The nanobody covers a patch of Arabidopsis thaliana glutaredoxin-C13 in which a strand and a loop lie between helices. The patch mixes hydrophobic side chains, exposed backbone groups and several charges. All structures and outcomes here are computed predictions, and none comes from an assay.

Target: MDKVMRMSSEKGVVIFTKSSCCLCYAVQILFRDLRVQPTIHEIDNDPDCREIEKALLRLGCSTAVPAVFVGGKLVGSTNEVMSLHLSGSLVPLIKPYQSILY

Starting nanobody: DVQLQESGGGLVQAGGSLRLSCAASGSVSSLFSIGWWRQAPGKEREFVARILLAFLTRLADSVKGRFTISIDSAENTLALQMNRLKPEDTAVYYCFAQDDGNYWGQGTQVTVSS

Computed backbone of the complex, before any changes:
């Protein structure tokens, strides 16, 4: 639990991913299209991978990956991110972290 | 700081219903998220339900169709309506809010007898 909280507390958008996860890739593309460069924690190579997954599910992610945090706060997995985007709530949430250069 | 106070726990027979409430010191609708976690004896705390940005609800698969989560803006409370309760729903239920930090209530005991 504490490891996930530290990893997710970085400024901006943080995404936990696995290399084989297609939905993780789709979520990353969405944030890039919205001019945000997320911090990616690819957990495949972490020796604590299973414990990280369990912690993410316990925090309320519908799937362990992708897990998306904005400003240290859990947004959720793919369904929550897309629901926020379609409702118009995602852009205001990430606006402080958008890069002019993208 | 957000202060959270749960109420509505108790003993109920299987198949019965309970309604939990969580009062917050600030506006519940202004929080990033507010929800319910539970901890059964000998188990880790687990997610039950939450509302994100006062509108986007999510329930754990184990409670979908039986539990409903809502905000009462007039009373400034979060509610959890628990129907068709099972013995495995027995746990301490915690209110949790996320805003500028993470805030937990002290918990309320729910016991479902067979």
């Amino acid at each position: 639990m504490d490891k996930v909280m530290r990893m997710s507390s970085e400024k901006g958008v943080v995404i936990f991913t696995k290399s084989s996860c297609c939905l993780c890739y789709a979520v990353q593309i969405l944030f890039r299209d919205l001019r945000v460069q997320p911090t990616i924690h690819e957990i495949d190579n972490d020796p604590d991978c299973r414990e990280i997954e369990k912690a993410l599910l316990r925090l309320g992610c519908s799937t362990a990956v992708p897990a998306v945090f904005v400003g240290g706060k859990l947004v959720g997995s793919t369904n929550e991110v897309m629901s926020l985007h379609l409702s118009g709530s995602l852009v205001p949430l990430i606006k402080p972290y958008q890069s002019i250069l993208y | 700081d957000v202060q959270l106070q749960e109420s509505g726990g108790g003993l109920v027979q299987a198949g019965g219903s309970l309604r939990l409430s969580c009062a917050a010191s600030g506006s519940v609708s202004s929080l990033f998220s507010i929800g319910w976690w539970r901890q059964a004896p000998g188990k880790e705390r687990e997610f039950v339900a939450r509302i994100l940005l006062a509108f986007l609800t999510r329930l754990a698969d184990s409670v979908k169709g039986r539990f409903t989560i809502s905000i009462d803006s007039a009373e400034n409370t979060l509610a959890l309506q628990m129907n068709r309760l099972k013995p495995e729903d027995t746990a301490v239920y915690y209110c949790f809010a996320q805003d500028d930090g993470n805030y937990w209530g002290q918990g309320t005991q729910v016991t479902v007898s067979s």

Numbering runs sequentially along each chain, without an antibody scheme. The binder's CDR1 and CDR3 meet the target strand around K73, L74 and V75. CDR2 reaches from that strand to the target's G60–S62 loop and the helix bearing E80, S83 and L84, while framework residues cover target R58, L59 and G60. Each variant is made from, and compared with, the best design so far, called the baseline.

## Variant 1: N102→Q

Lengthening this CDR3 amide with N102→Q ranks lower. Both side chains only graze target M5, and binder R50 gains a salt bridge to target E80, so the contacts do not explain the drop. N102 stays.

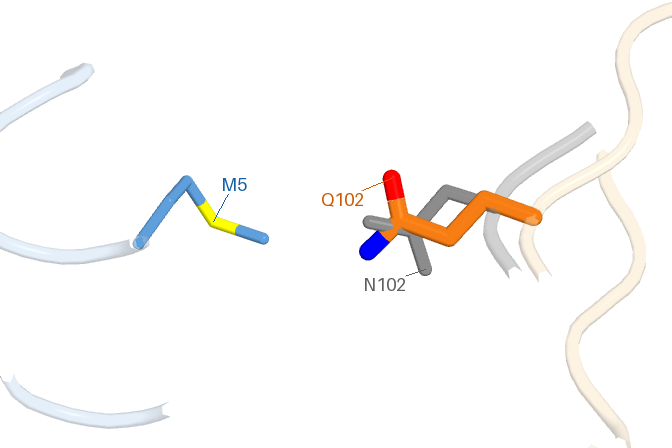
N102→Q beside target M5, with the old side chain gray, the new one orange and target residues blue. Throughout, dashed lines are the polar contacts of just the one model drawn; only those that persist from model to model count as bonds in the text.

## Variant 2: F32→W and Q98→R

Together, F32→W in CDR1 and Q98→R in CDR3 rank far lower. In the baseline, F32 rests against target K73, L74, V75 and L93, while Q98 lies along K73 and hydrogen-bonds to the L74 backbone. The variant has no reliable pose, and this comparison cannot separate the two mutations. Neither is kept.

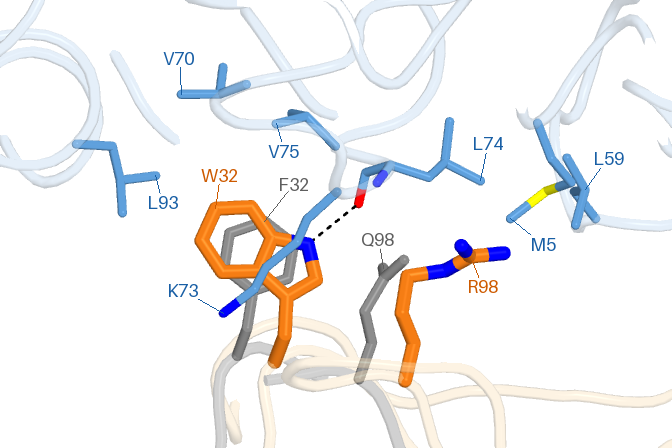
F32→W and Q98→R with target K73, L74, V75 and L93.

## Variant 3: R50→F

R50→F, in CDR2, ranks far lower. The arginine donates a hydrogen bond to the backbone of target V75, which a phenyl ring cannot do. No dependable pose emerges, plausibly because a polar anchor is lost. R50 remains.

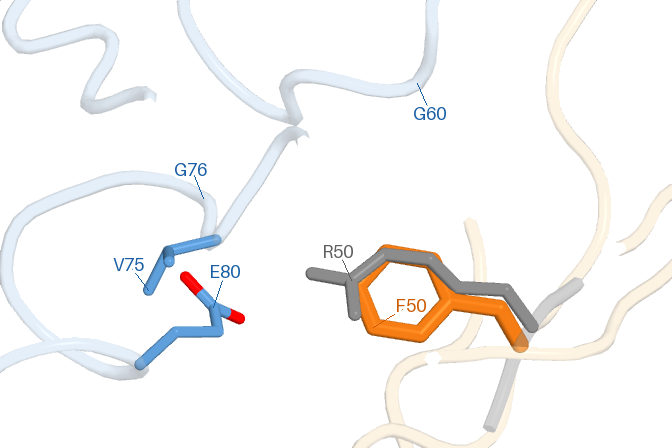
R50→F near target G60, V75, G76 and E80.

## Variant 4: R58→N

The CDR2 mutation R58→N ranks higher and becomes the baseline. The binder's arginine hydrogen-bonds to the backbone of target G60 and C61, touches S62 and forms a salt bridge with E80. Asparagine simply lies against E80 and hydrogen-bonds to it.

Elsewhere, binder F47 gains contact with target L59 and binder L53 with target L84, while Q98 loses its backbone hydrogen bond. A shorter side chain may let the hydrophobic surfaces settle together, outweighing the lost salt bridge.

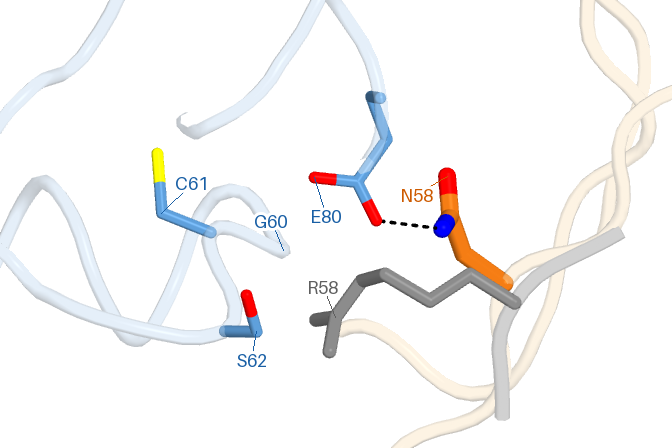
R58→N with target G60, C61, S62 and E80.

## Variant 5: F32→W and Q98→R

On the N58 baseline, F32→W with Q98→R ranks far lower. F32 starts with the same four target partners, and Q98 with K73 alone. Again the complex cannot be placed with confidence, so the change at binder position 58 does not rescue the pair, which is dropped.

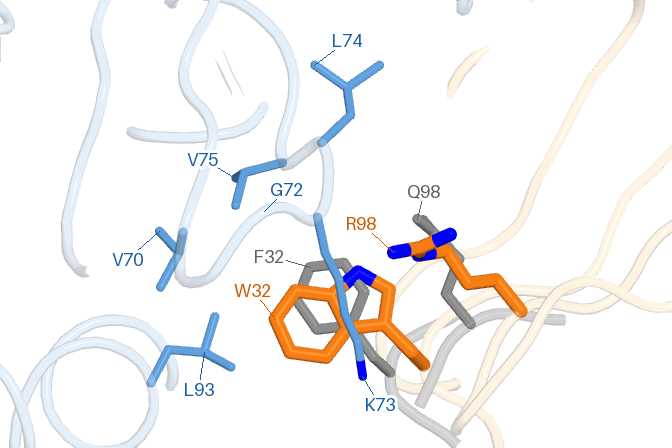
F32→W and Q98→R among target V70, K73, L74, V75 and L93.

## Variant 6: Q98→R

By itself, Q98→R ranks far lower and is discarded. A neutral glutamine against target K73 gives way to a longer, positive side chain, and no convincing pose results. Repulsion from the lysine is a reasonable inference. This mutation is enough to account for the paired losses, leaving the effect of W32 open.

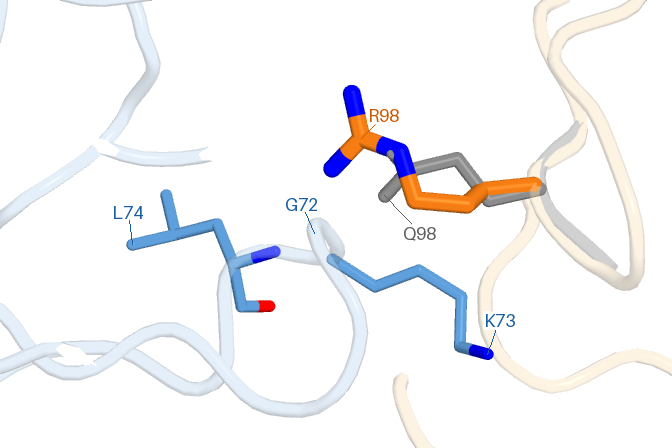
Q98→R laid onto the baseline's pose, near target G72, K73 and L74.

## Variant 7: L56→V and Q98→R

Combining L56→V in CDR2 with Q98→R also ranks far lower. Binder L56 normally covers target E80, S83 and L84, and Q98 touches K73, but the variant's placement is uncertain. Since R98 alone has that effect, little is learned about valine. The baseline stands.

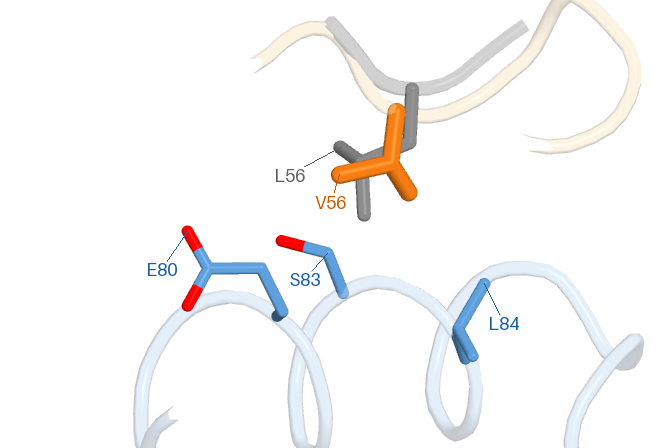
L56→V, with the variant laid onto the baseline's pose, beside target E80, S83 and L84.

## Variant 8: N58→Y and D99→N

With N58→Y and the CDR3 mutation D99→N, the design ranks far lower. Tyrosine still touches target E80 but loses the hydrogen bond, and binder L53 leaves target L84. Binder residue 99 only brushes target K73 in either form. The bulky ring may shift CDR2, or removing a negative charge near the lysine may matter. Neither mutation is isolated or retained.

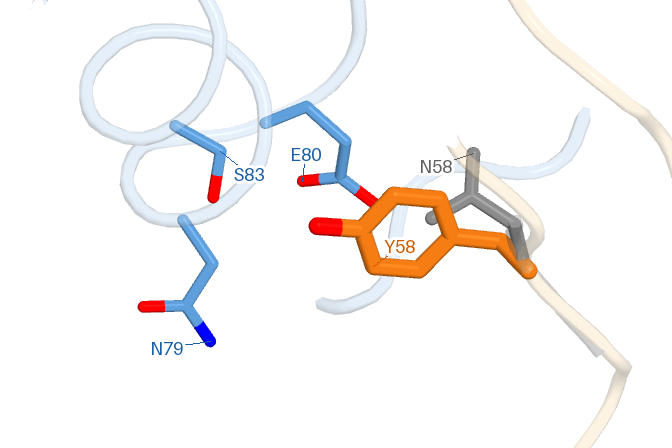
N58→Y near target N79, E80 and S83.

## Variant 9: F32→W and L56→V

The pairing of F32→W with L56→V ranks lower and is set aside. Tryptophan keeps the phenylalanine's partners, adds target V70 and hydrogen-bonds to the L74 backbone. Valine holds target E80 and S83 but no longer reaches L84. Binder L53 gains target L93, while F47 loses target L59. With gains and losses mixed, the cause is unresolved.

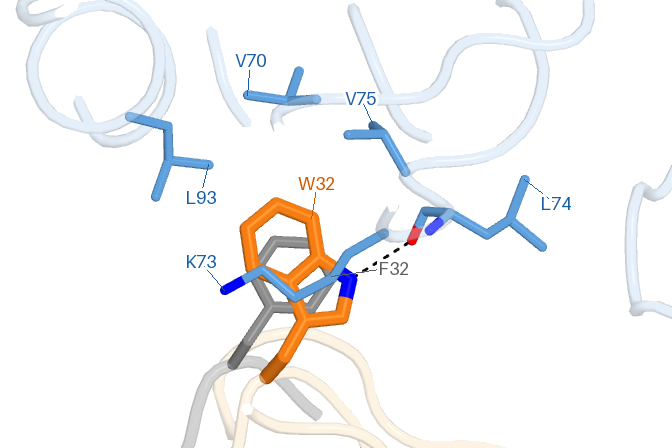
F32→W with target V70, K73, L74, V75 and L93.

## Variant 10: L56→V

L56→V alone ranks lower, so leucine stays. Here valine touches target E80 and L84 but misses S83. One carbon shorter, it seems unable to span all three helix residues, which may also explain the previous result.

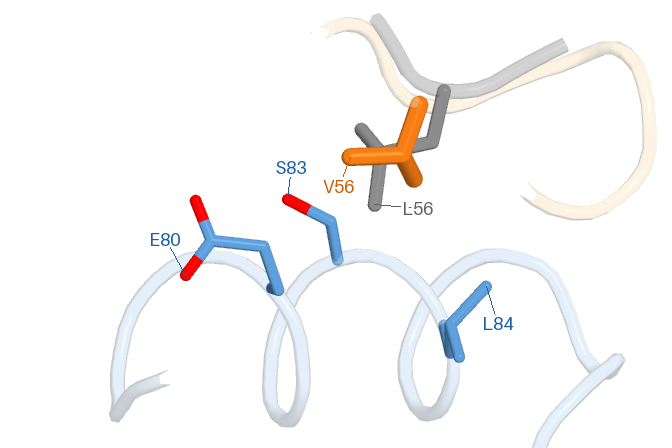
L56→V against target E80, S83 and L84.

## Variant 11: F32→D

F32→D ranks far lower and yields no trustworthy pose. Aspartate might seem a good partner for target K73, but the ring it replaces also covers L74, V75 and L93. A small charged group probably leaves those hydrophobic residues poorly covered and is costly to bury. F32 is retained.

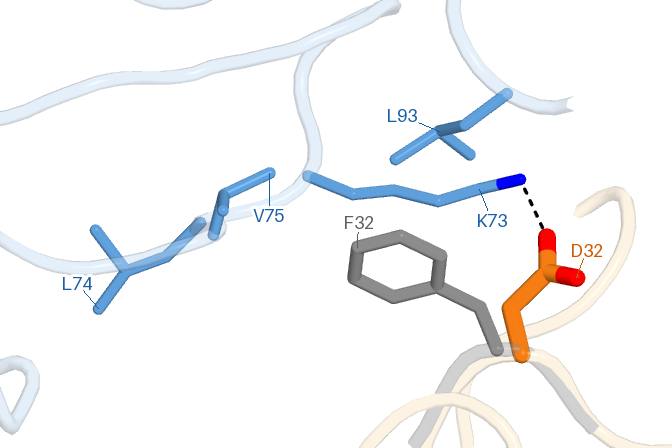
F32→D near target K73, L74, V75 and L93.

## Variant 12: L56→V and N58→I

L56→V together with N58→I ranks higher, and both enter the baseline. Isoleucine gives up the hydrogen bond to target E80 but rests against both E80 and S62. Valine touches target E80 and S83, losing L84. Binder W37 hydrogen-bonds to the backbone of target R58, and binder R50 now contacts target G60 and bonds to its backbone, although F47 loses target L59.

Because valine alone ranks lower, the gain points to isoleucine, at least alongside V56. Its compact, branched side chain may fit well between the target's loop and helix.

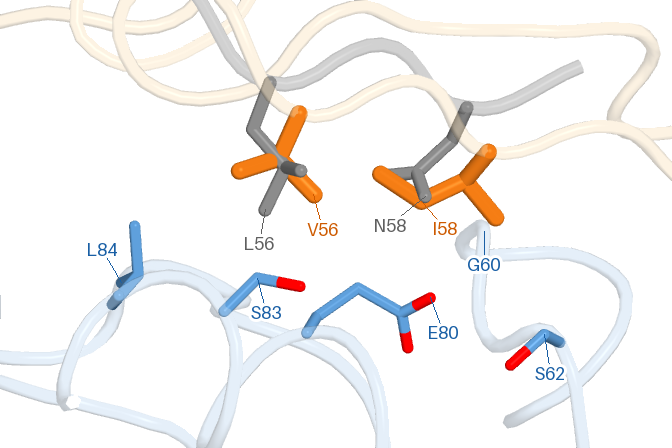
L56→V and N58→I with target G60, S62, E80, S83 and L84.

## Variant 13: F32→W

On this baseline, F32→W ranks higher and is carried forward. The larger ring preserves contact with target K73, L74, V75 and L93 and adds a hydrogen bond to the L74 backbone, while binder L53 reaches target L93. Tryptophan offers both a broad hydrophobic face and an NH donor, a likely match for an exposed strand. Its presence in earlier, lower-ranking combinations did not reveal this benefit.

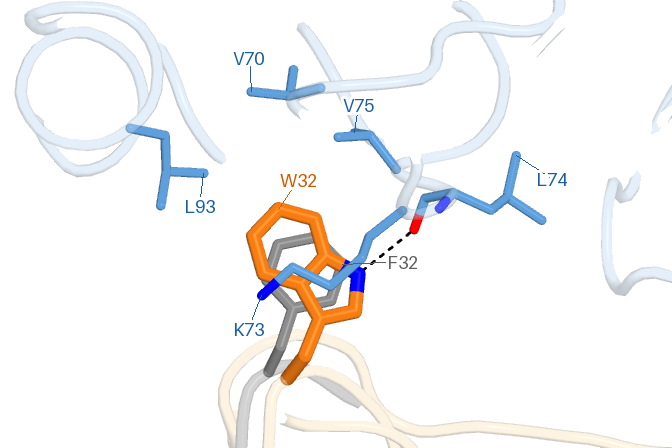
F32→W beside target V70, K73, L74, V75 and L93.

## Variant 14: T57→F and L59→V

The CDR2 mutations T57→F and L59→V leave the ranking about level. Binder T57 and L59 only skim target E80 and S62, respectively, and neither replacement makes a lasting contact. These positions appear peripheral, and the baseline is unchanged.

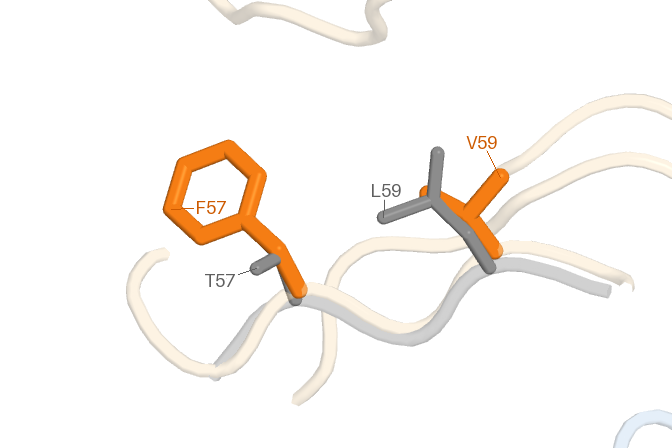
T57→F and L59→V, with no target residue close enough to be drawn.

## Variant 15: I58→S

I58→S ranks lower. Serine hydrogen-bonds to target E80 but loses S62. Binder W37 gains contact with target L59 and G60, whereas F47 leaves target R58 and L53 leaves target L84. Filling this space seems to matter more than bonding to the glutamate, and I58 stays.

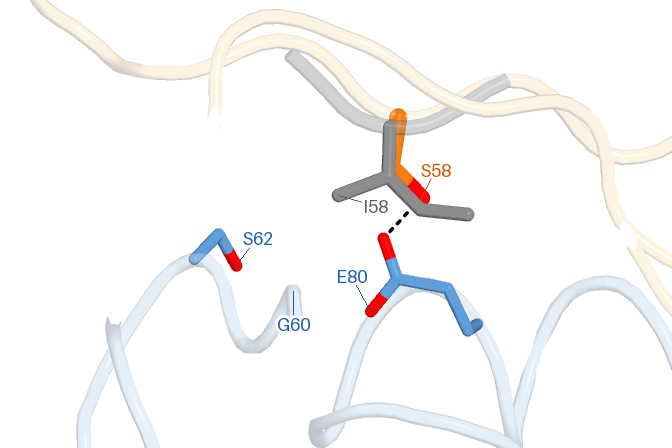
I58→S with target G60, S62 and E80.

## Variant 16: L52→T

The design ranks far lower with L52→T in CDR2. Leucine bridges target V75 and L84, linking strand and helix. The shorter, polar threonine gives no credible pose, probably because it suits this hydrophobic site poorly. It is not adopted.

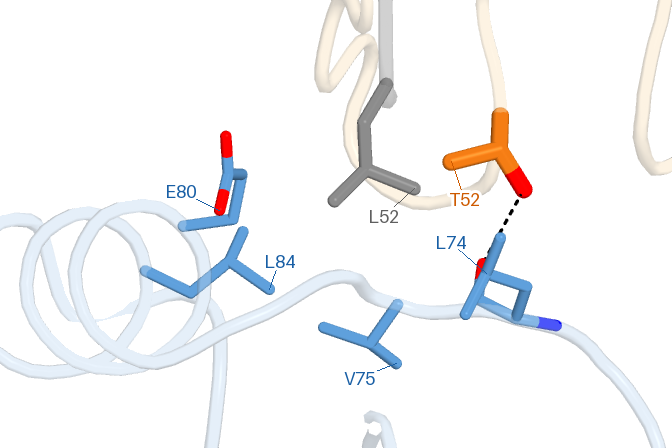
L52→T near target L74, V75, E80 and L84.

## Variant 17: L52→I

L52→I ranks far lower, though it only moves a branch. Isoleucine keeps target V75 but touches E80 in place of L84, and binder L53 loses L84 too. Hydrophobicity is apparently insufficient without the right shape, so leucine remains.

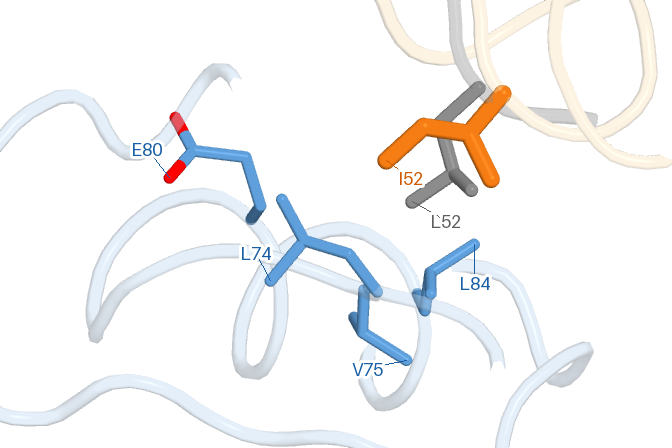
L52→I among target L74, V75, E80 and L84.

## Variant 18: L52→Y

The larger substitution L52→Y ranks far lower and is not kept. No well-defined pose is found. A rigid ring with a hydroxyl may be too much for the space leucine fills against target V75 and L84.

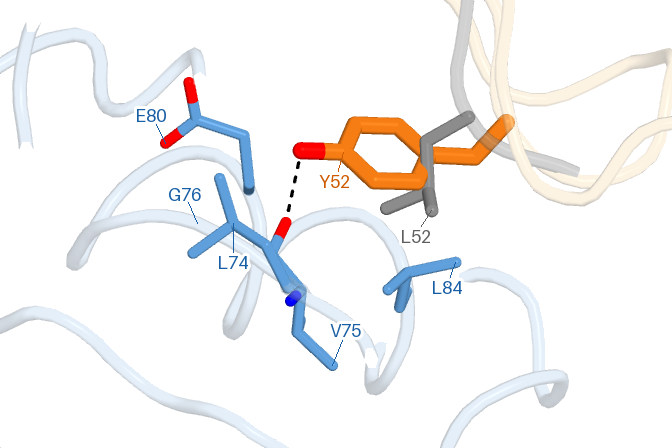
L52→Y with target L74, V75, G76, E80 and L84.

## Variant 19: L52→A

Trimming the side chain with L52→A ranks far lower as well. Alanine scarcely reaches target V75 and loses L84. Binder W32 also loses its packing against target L74, and V56 against S83, suggesting that the gap loosens neighbouring contacts. L52 stays.

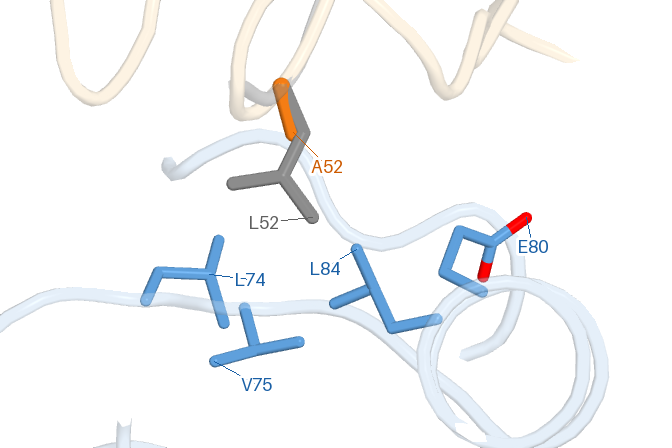
L52→A near target L74, V75, E80 and L84.

## What the target wants from a binder

The best design is variant 13, which carries F32→W, L56→V and R58→I. It ranks far higher than the start and has a confidently predicted interface.

Final nanobody: DVQLQESGGGLVQAGGSLRLSCAASGSVSSLWSIGWWRQAPGKEREFVARILLAFVTILADSVKGRFTISIDSAENTLALQMNRLKPEDTAVYYCFAQDDGNYWGQGTQVTVSS

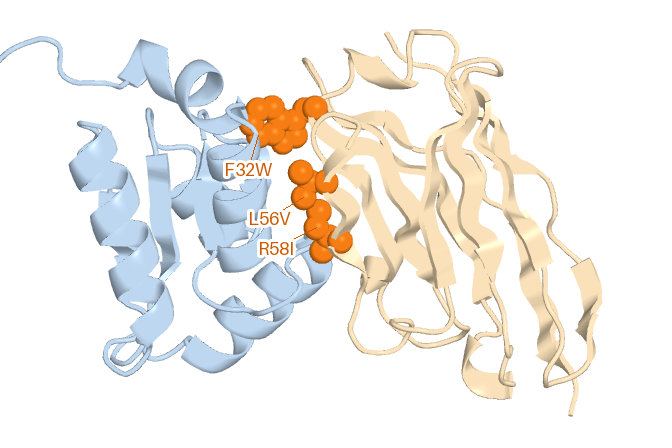
The final complex, with the target pale blue, the binder pale orange and side chains that differ from the start as orange spheres.

The predictions favor hydrophobic coverage of the target's strand and helix, secured by hydrogen bonds to its backbone. Binder position 32 wants a large aromatic over target K73, L74, V75 and L93, preferably tryptophan, which also bonds to L74. Position 52 wants leucine, bridging target V75 and L84. Position 50 favors arginine, which bonds to target G60 and V75, and position 58 favors a medium-sized hydrophobe against target S62 and E80. Valine at 56 accompanies that isoleucine but shows no benefit alone.

Binder L53 and F55 add cover on target L84, and Q98 lies along target K73. In the framework, W37, E44 and F47 hold target R58 through a backbone hydrogen bond, a salt bridge and packing, respectively, though these positions are never varied.

The predictions argue against arginine at binder position 98, aspartate at 32, phenylalanine at 50 and every tested change of size or branching at 52. At position 58, they favor a close fit over a salt bridge or hydrogen bond to target E80.